Minibinder edits against a colicin D immunity protein domain-containing protein from Intrasporangiaceae

Target sequence (possibly a single domain of the protein): MQVYEEMVRDALSELADEDFQRQVWTSLTPSGQSSLEECWERLFDDSGLGAALDGPTEVFGEHPDQCLRELDAALRLVPATASADDVIASDEMGLVRGLAKSTLGHLPD

Starting binder sequence: STDRRDDLRRRRERQEPEDVALLEALLAARGVEAVIEPQPDSPQFTRRQYDPATGREAVRDVSFYDVRREVRQQLAA

All structures and binding outcomes here were predicted computationally, and none has been measured.

1. D41G rendered the starting binder less potent at binding the target, according to the prediction. The binder's loop residue Asp41 had formed a backbone-to-backbone hydrogen bond with target Gln2, whereas glycine made no lasting contact. Binder Ser42 and Asp61 also lost hold of target Tyr4. Glycine can form the same backbone bond, so its flexibility probably unsettled the loop. The starting design remained the current lead.

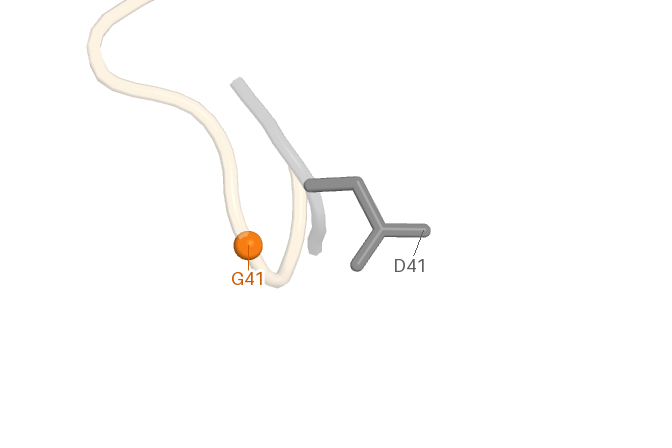
D41G in close-up, with the old side chain gray and the new one orange; target residues, blue in these views, are too distant to appear here. Dashes in these pictures mark polar contacts in a single prediction; a bond that most other predictions lack is treated as absent in the text.

2. The model suggested that R5K left affinity for the target far lower than before. Arg5, in the binder's first helix, had lain against target Trp40 and Arg76 and formed a salt bridge with Asp45. The lysine mutant could not be placed reliably on the target. Positive charge alone was apparently insufficient, perhaps because lysine lacks arginine's flat guanidinium group.

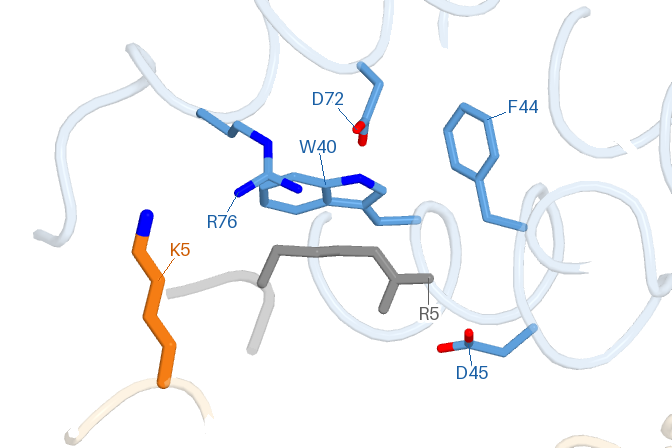
R5K overlaid on the earlier design's pose, with target Trp40, Asp45 and Arg76.

3. The predicted consequence of Y65T was strengthened binding. Tyr65, in the binder's second helix, had rested on target Arg42 and hydrogen-bonded through its backbone to Asp46. Threonine kept these contacts and added packing and a side-chain hydrogen bond with Asp46, suggesting that a short hydroxyl-bearing residue fitted more closely. Elsewhere, binder Arg72 gained contact with target Pro30, while binder Phe64 lost its backbone bond to Asp46. This mutant became the current lead.

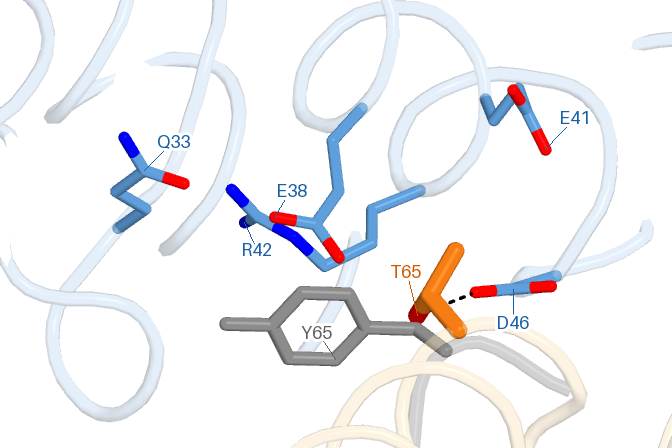
Y65T with target Glu38, Glu41, Arg42 and Asp46.

4. The R68W mutant, built from the current lead, was predicted to be much the weaker binder. Arg68, in the binder's second helix, had formed a salt bridge with target Glu41. With tryptophan there, no dependable binding arrangement emerged. A bulky, neutral ring cannot pair charges with glutamate, which may explain the loss.

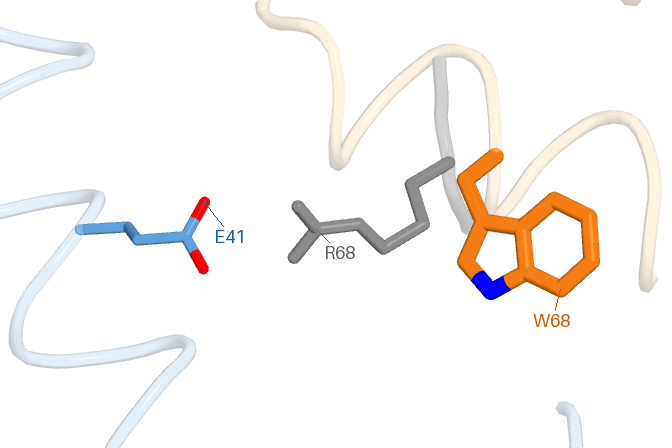
R68W overlaid on the earlier design's pose, with target Glu41.

5. R68H rendered the binder far less potent in predicted binding than the current lead. Histidine gave up the salt bridge to target Glu41 and only grazed Glu38. Binder Arg12 also lost its bridge to Glu41, and binder Pro43 and Arg72 lost packing against the target. Shorter than arginine and mostly uncharged, histidine seemed a poor partner for this acidic patch.

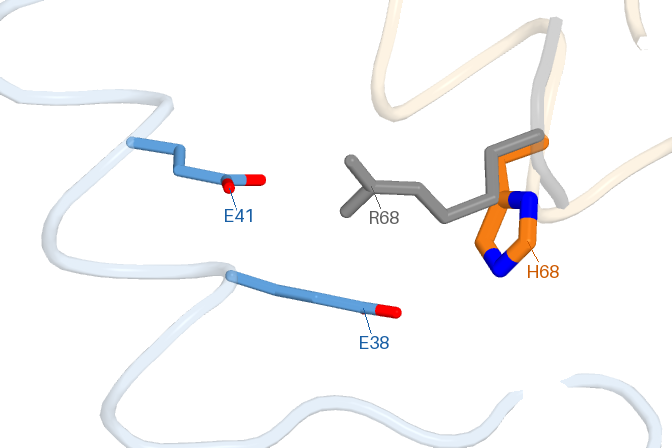
R68H with target Glu38 and Glu41.

6. The model suggested that S42L left affinity well below that of the current lead. The binder's loop residue Ser42 had hydrogen-bonded to target Tyr4, while leucine leaned on target Gln2 instead. The backbone bond from binder Asp41 to Gln2 disappeared, as did the packing of binder Pro43 on Tyr4. Replacing a small hydroxyl with a larger hydrophobic group probably disturbed the seating of the loop.

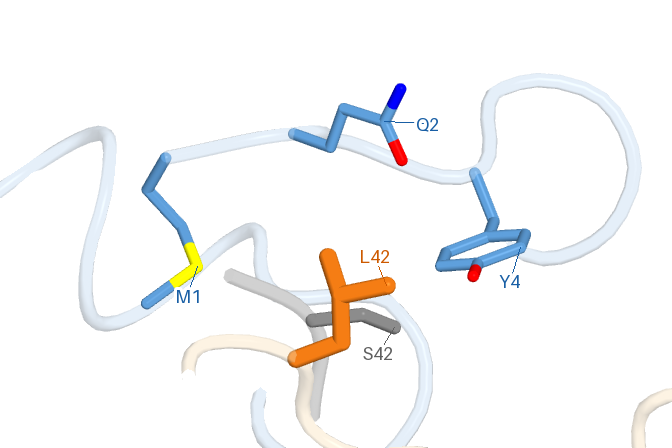
S42L with target Met1, Gln2 and Tyr4.

7. For L8K, the computed consequence was weakened binding. Leu8, in the binder's first helix, had nestled against target Glu37 and Trp40. Lysine formed a salt bridge with Glu37 and touched Glu41, but left Trp40. Binder Arg11 lost its own bridge to Glu37, and binder Pro43 slipped off target Tyr4. The edit seemed to trade hydrophobic contact for a charge pair that a neighbor had already supplied.

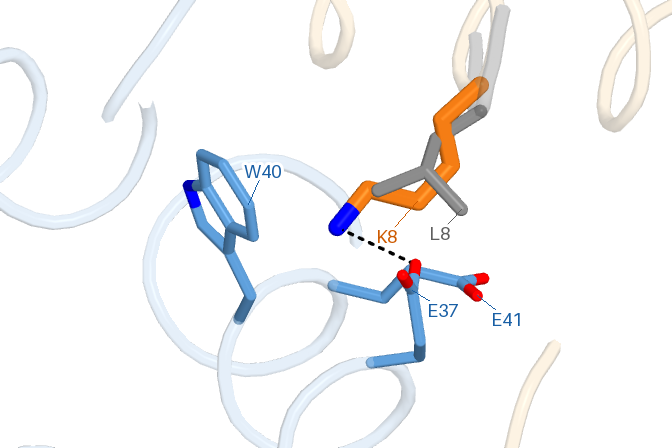
L8K with target Glu37, Trp40 and Glu41.

8. The S63A mutant was made from the current lead and was predicted to be the stronger binder. Serine and alanine both sat against target Asp46 from this position, just before the binder's second helix. The gains appeared nearby: binder Thr65 added packing with target Glu41 and a hydrogen bond to Arg42, and binder Asp66 formed a salt bridge with Arg42. Removing a hydroxyl that made no hydrogen bond to the target may have let the helix settle closer. Y65T+S63A became the current lead.

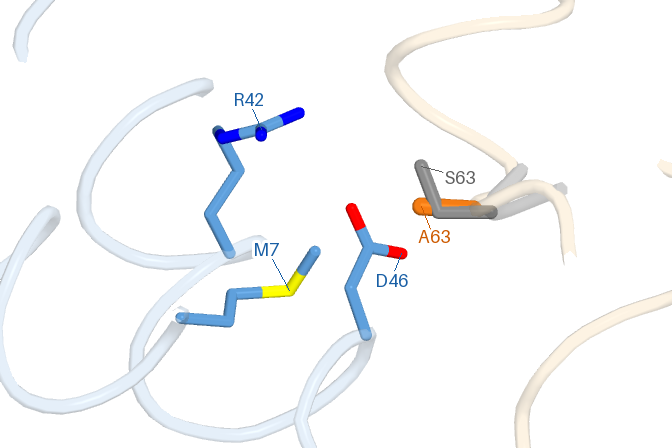
S63A with target Met7, Arg42 and Asp46.

9. Q44L made the binder neither appreciably more nor less potent in predicted binding. The binder's loop residue Gln44 had touched target Tyr4 and hydrogen-bonded to the backbone of Asp46. Leucine kept only the Tyr4 contact. Binder Asp61 let go of Tyr4 and binder Thr65 of target Glu41, while binder Arg68 gained a salt bridge with target Glu38. These changes may have offset one another, and the edit was not carried forward.

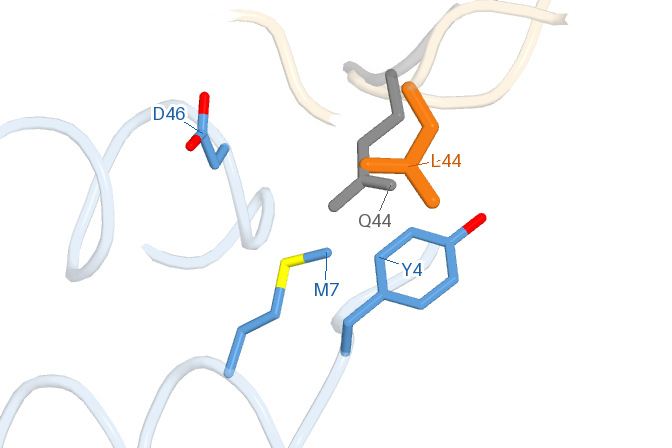
Q44L with target Tyr4, Met7 and Asp46.

10. The model suggested that R4N left affinity lower than that of the current lead. Arg4, in the binder's first helix, had formed a salt bridge with target Glu37, lain against Trp40 and Ala80, and hydrogen-bonded to the backbone of Val78. Asparagine made no persistent contact, presumably lacking the reach and charge to serve these partners. Binder Arg12 and Arg72 also lost some of their hold.

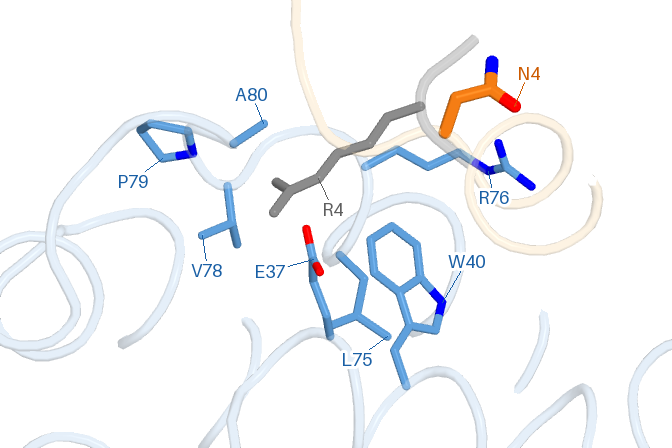
R4N with target Glu37, Trp40, Val78 and Ala80.

11. The predicted consequence of R5V was weakened binding. Valine kept the contacts with target Trp40 and Arg76 but could not bridge to Asp45, a role that binder Arg9 took over. Binder Asp3 lost its bridge to Arg76, and binder Leu8 shifted from target Glu37 and Trp40 to Glu41. Arginine's combination of packing and charge seemed to suit the site best, although the contacts did not explain why valine cost less than lysine had.

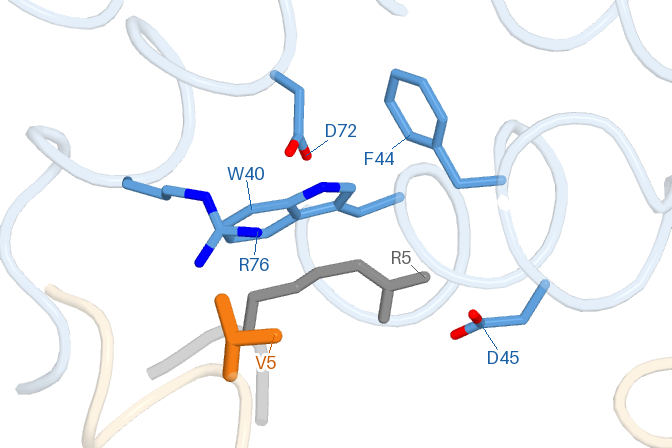
R5V with target Trp40, Asp45 and Arg76.

12. The T65H mutant, derived from the current lead, was computed to be a much weaker binder. Binder Thr65 had fitted among target Glu38, Glu41, Arg42 and Asp46, with side-chain hydrogen bonds to Arg42 and Asp46. Histidine retained only the Arg42 packing and the backbone bond to Asp46, much like the original tyrosine. Binder Asp66 also lost its bridge to Arg42. A ring apparently could not reproduce threonine's close hydrogen bonding.

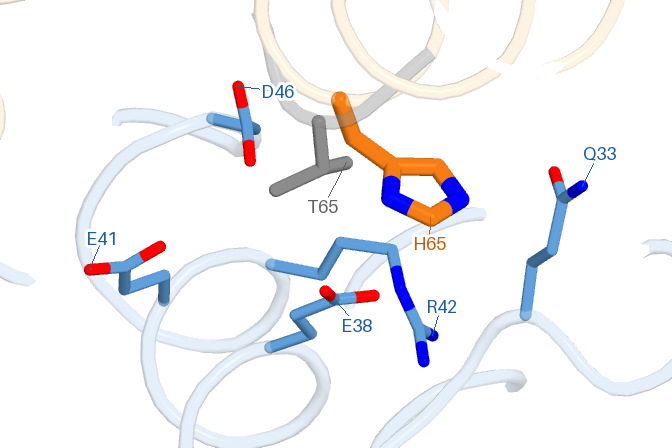
T65H with target Glu38, Glu41, Arg42 and Asp46.

13. A63H rendered the binder far less potent at binding the target in the prediction. Binder Ala63 had sat against target Asp46, and the histidine mutant yielded no trustworthy bound arrangement. Since serine had been accommodated and alanine had done better, this position probably had room only for a small side chain.

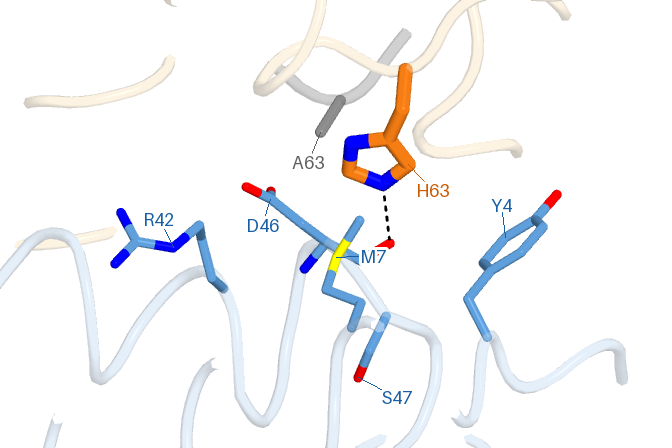
A63H with target Tyr4, Met7, Arg42, Asp46 and Ser47.

14. The model suggested that R68E left affinity far lower than before. The edit put a negative charge where binder Arg68 had paired with target Glu41, and the mutant could not be positioned with confidence. Repulsion was a likely contributor, but the large losses with tryptophan and histidine implied that removing the arginine was costly in itself.

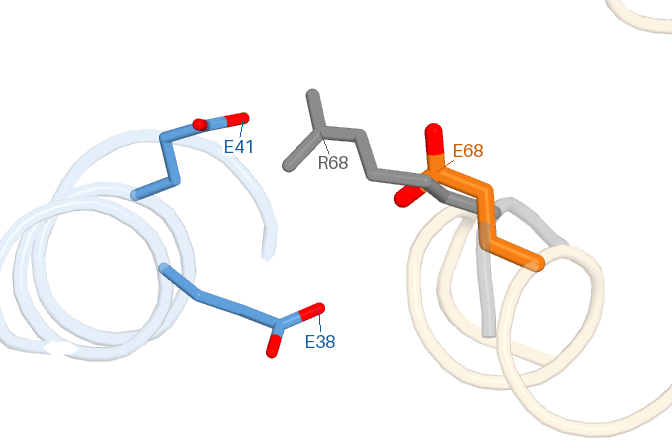
R68E overlaid on the earlier design's pose, with target Glu38 and Glu41.

15. For R69K, the predicted consequence was roughly preserved binding. Arg69, in the binder's second helix, had formed a salt bridge with target Glu38 but also sat near the like-charged target Arg42. Lysine did neither and merely brushed target Ser31 and Gln33. Losing an attraction and a repulsion together may have cancelled out. The current lead kept its arginine.

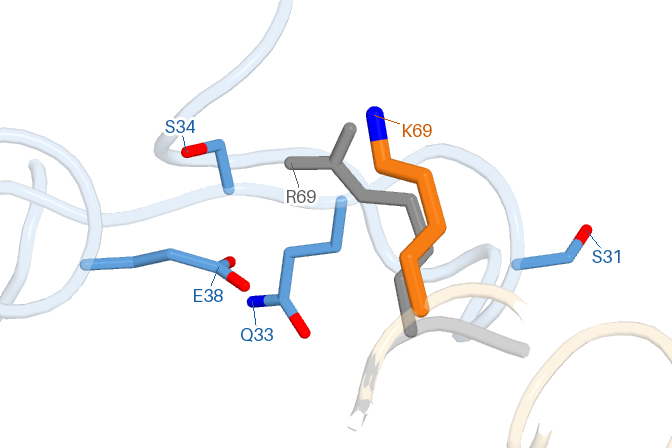
R69K with target Ser31, Gln33 and Glu38.

16. The R12Q mutant was built from the current lead and was expected to be far the weaker binder. Arg12, in the binder's first helix, had formed salt bridges with target Glu41 and Asp46 and rested against Asp45. Glutamine managed only a hydrogen bond to Asp46. Binder Arg4 also lost its links to target Glu37 and Val78, and binder Arg5 left target Trp40. A positive charge at this acidic cluster probably helped hold the whole helix in place.

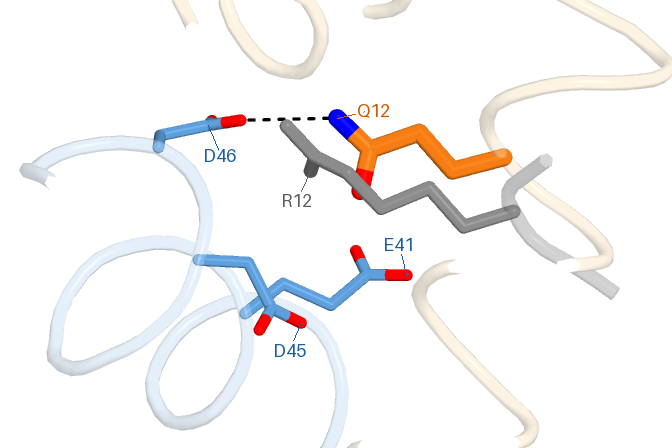
R12Q with target Glu41, Asp45 and Asp46.

17. R72V rendered the binder much less potent in modelled binding. Arg72, in the binder's second helix, had formed a salt bridge with target Glu38, lain against Pro30, and hydrogen-bonded to the backbones of Pro30 and Gln33. No reliable complex was obtained with valine, which was presumably too short and nonpolar to take over these roles.

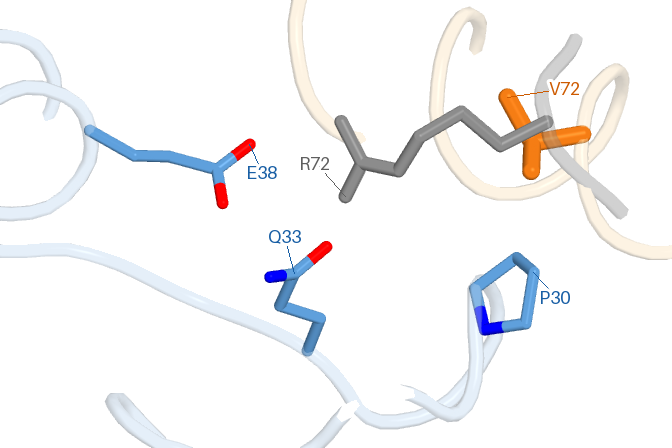
R72V overlaid on the earlier design's pose, with target Pro30, Gln33 and Glu38.

18. The model suggested that T65R left affinity far below that of the current lead. The threonine's contacts with target Glu38, Glu41, Arg42 and Asp46 gave way to a complex too uncertain to interpret. Despite the surrounding acids, arginine may have crowded the site or been repelled by target Arg42. Like tyrosine and histidine, it lacked threonine's compact shape.

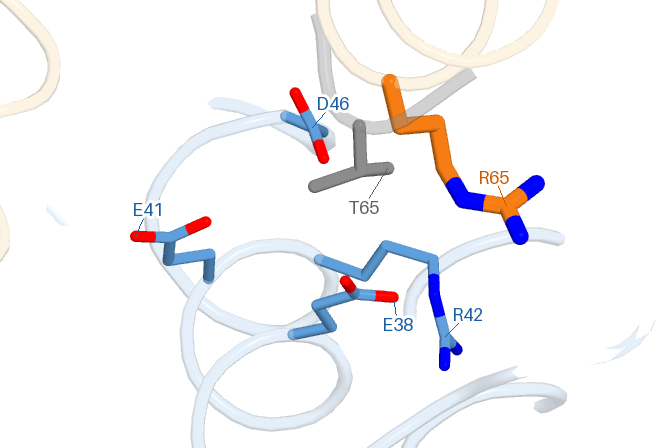
T65R with target Glu38, Glu41, Arg42 and Asp46.

The best design overall was Y65T+S63A. It was predicted to bind far better than the starting design, and its interface was modelled with confidence.

Final binder sequence: STDRRDDLRRRRERQEPEDVALLEALLAARGVEAVIEPQPDSPQFTRRQYDPATGREAVRDVAFTDVRREVRQQLAA

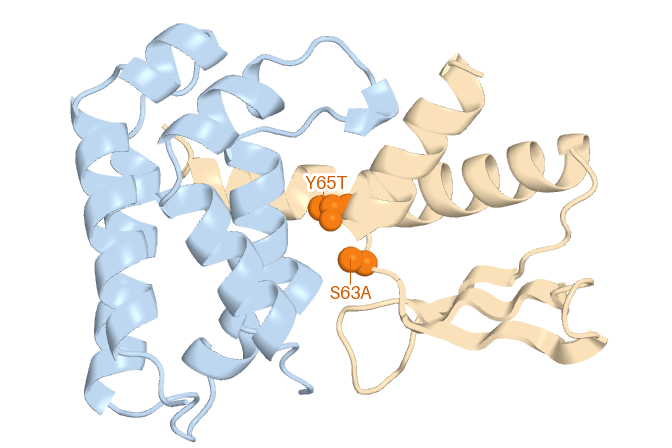
The whole final complex, with the target pale blue, the binder pale orange and the side chains changed by Y65T+S63A as orange spheres.

The predictions favored a binder that met the target's acidic helical surface with well-placed arginines. Binder Arg4 served target Glu37, Arg5 served Asp45, Arg12 served Glu41 and Asp46, Arg68 served Glu41, and Arg72 served Glu38. Every replacement tried at these positions lowered predicted binding, even lysine at position 5. Extra positive charge was no general remedy: binder position 8 did better with leucine against target Trp40 than with lysine.

Next to target Arg42 and Asp46, the predictions favored small side chains, with alanine at binder position 63 and a hydrogen-bonding threonine at 65. Larger residues were best avoided at both. Near target Gln2 and Tyr4, they favored keeping binder Asp41 and Ser42 over a flexible glycine or a bulky leucine, respectively. Binder positions 44 and 69 appeared more forgiving, although only one substitution was tried at each.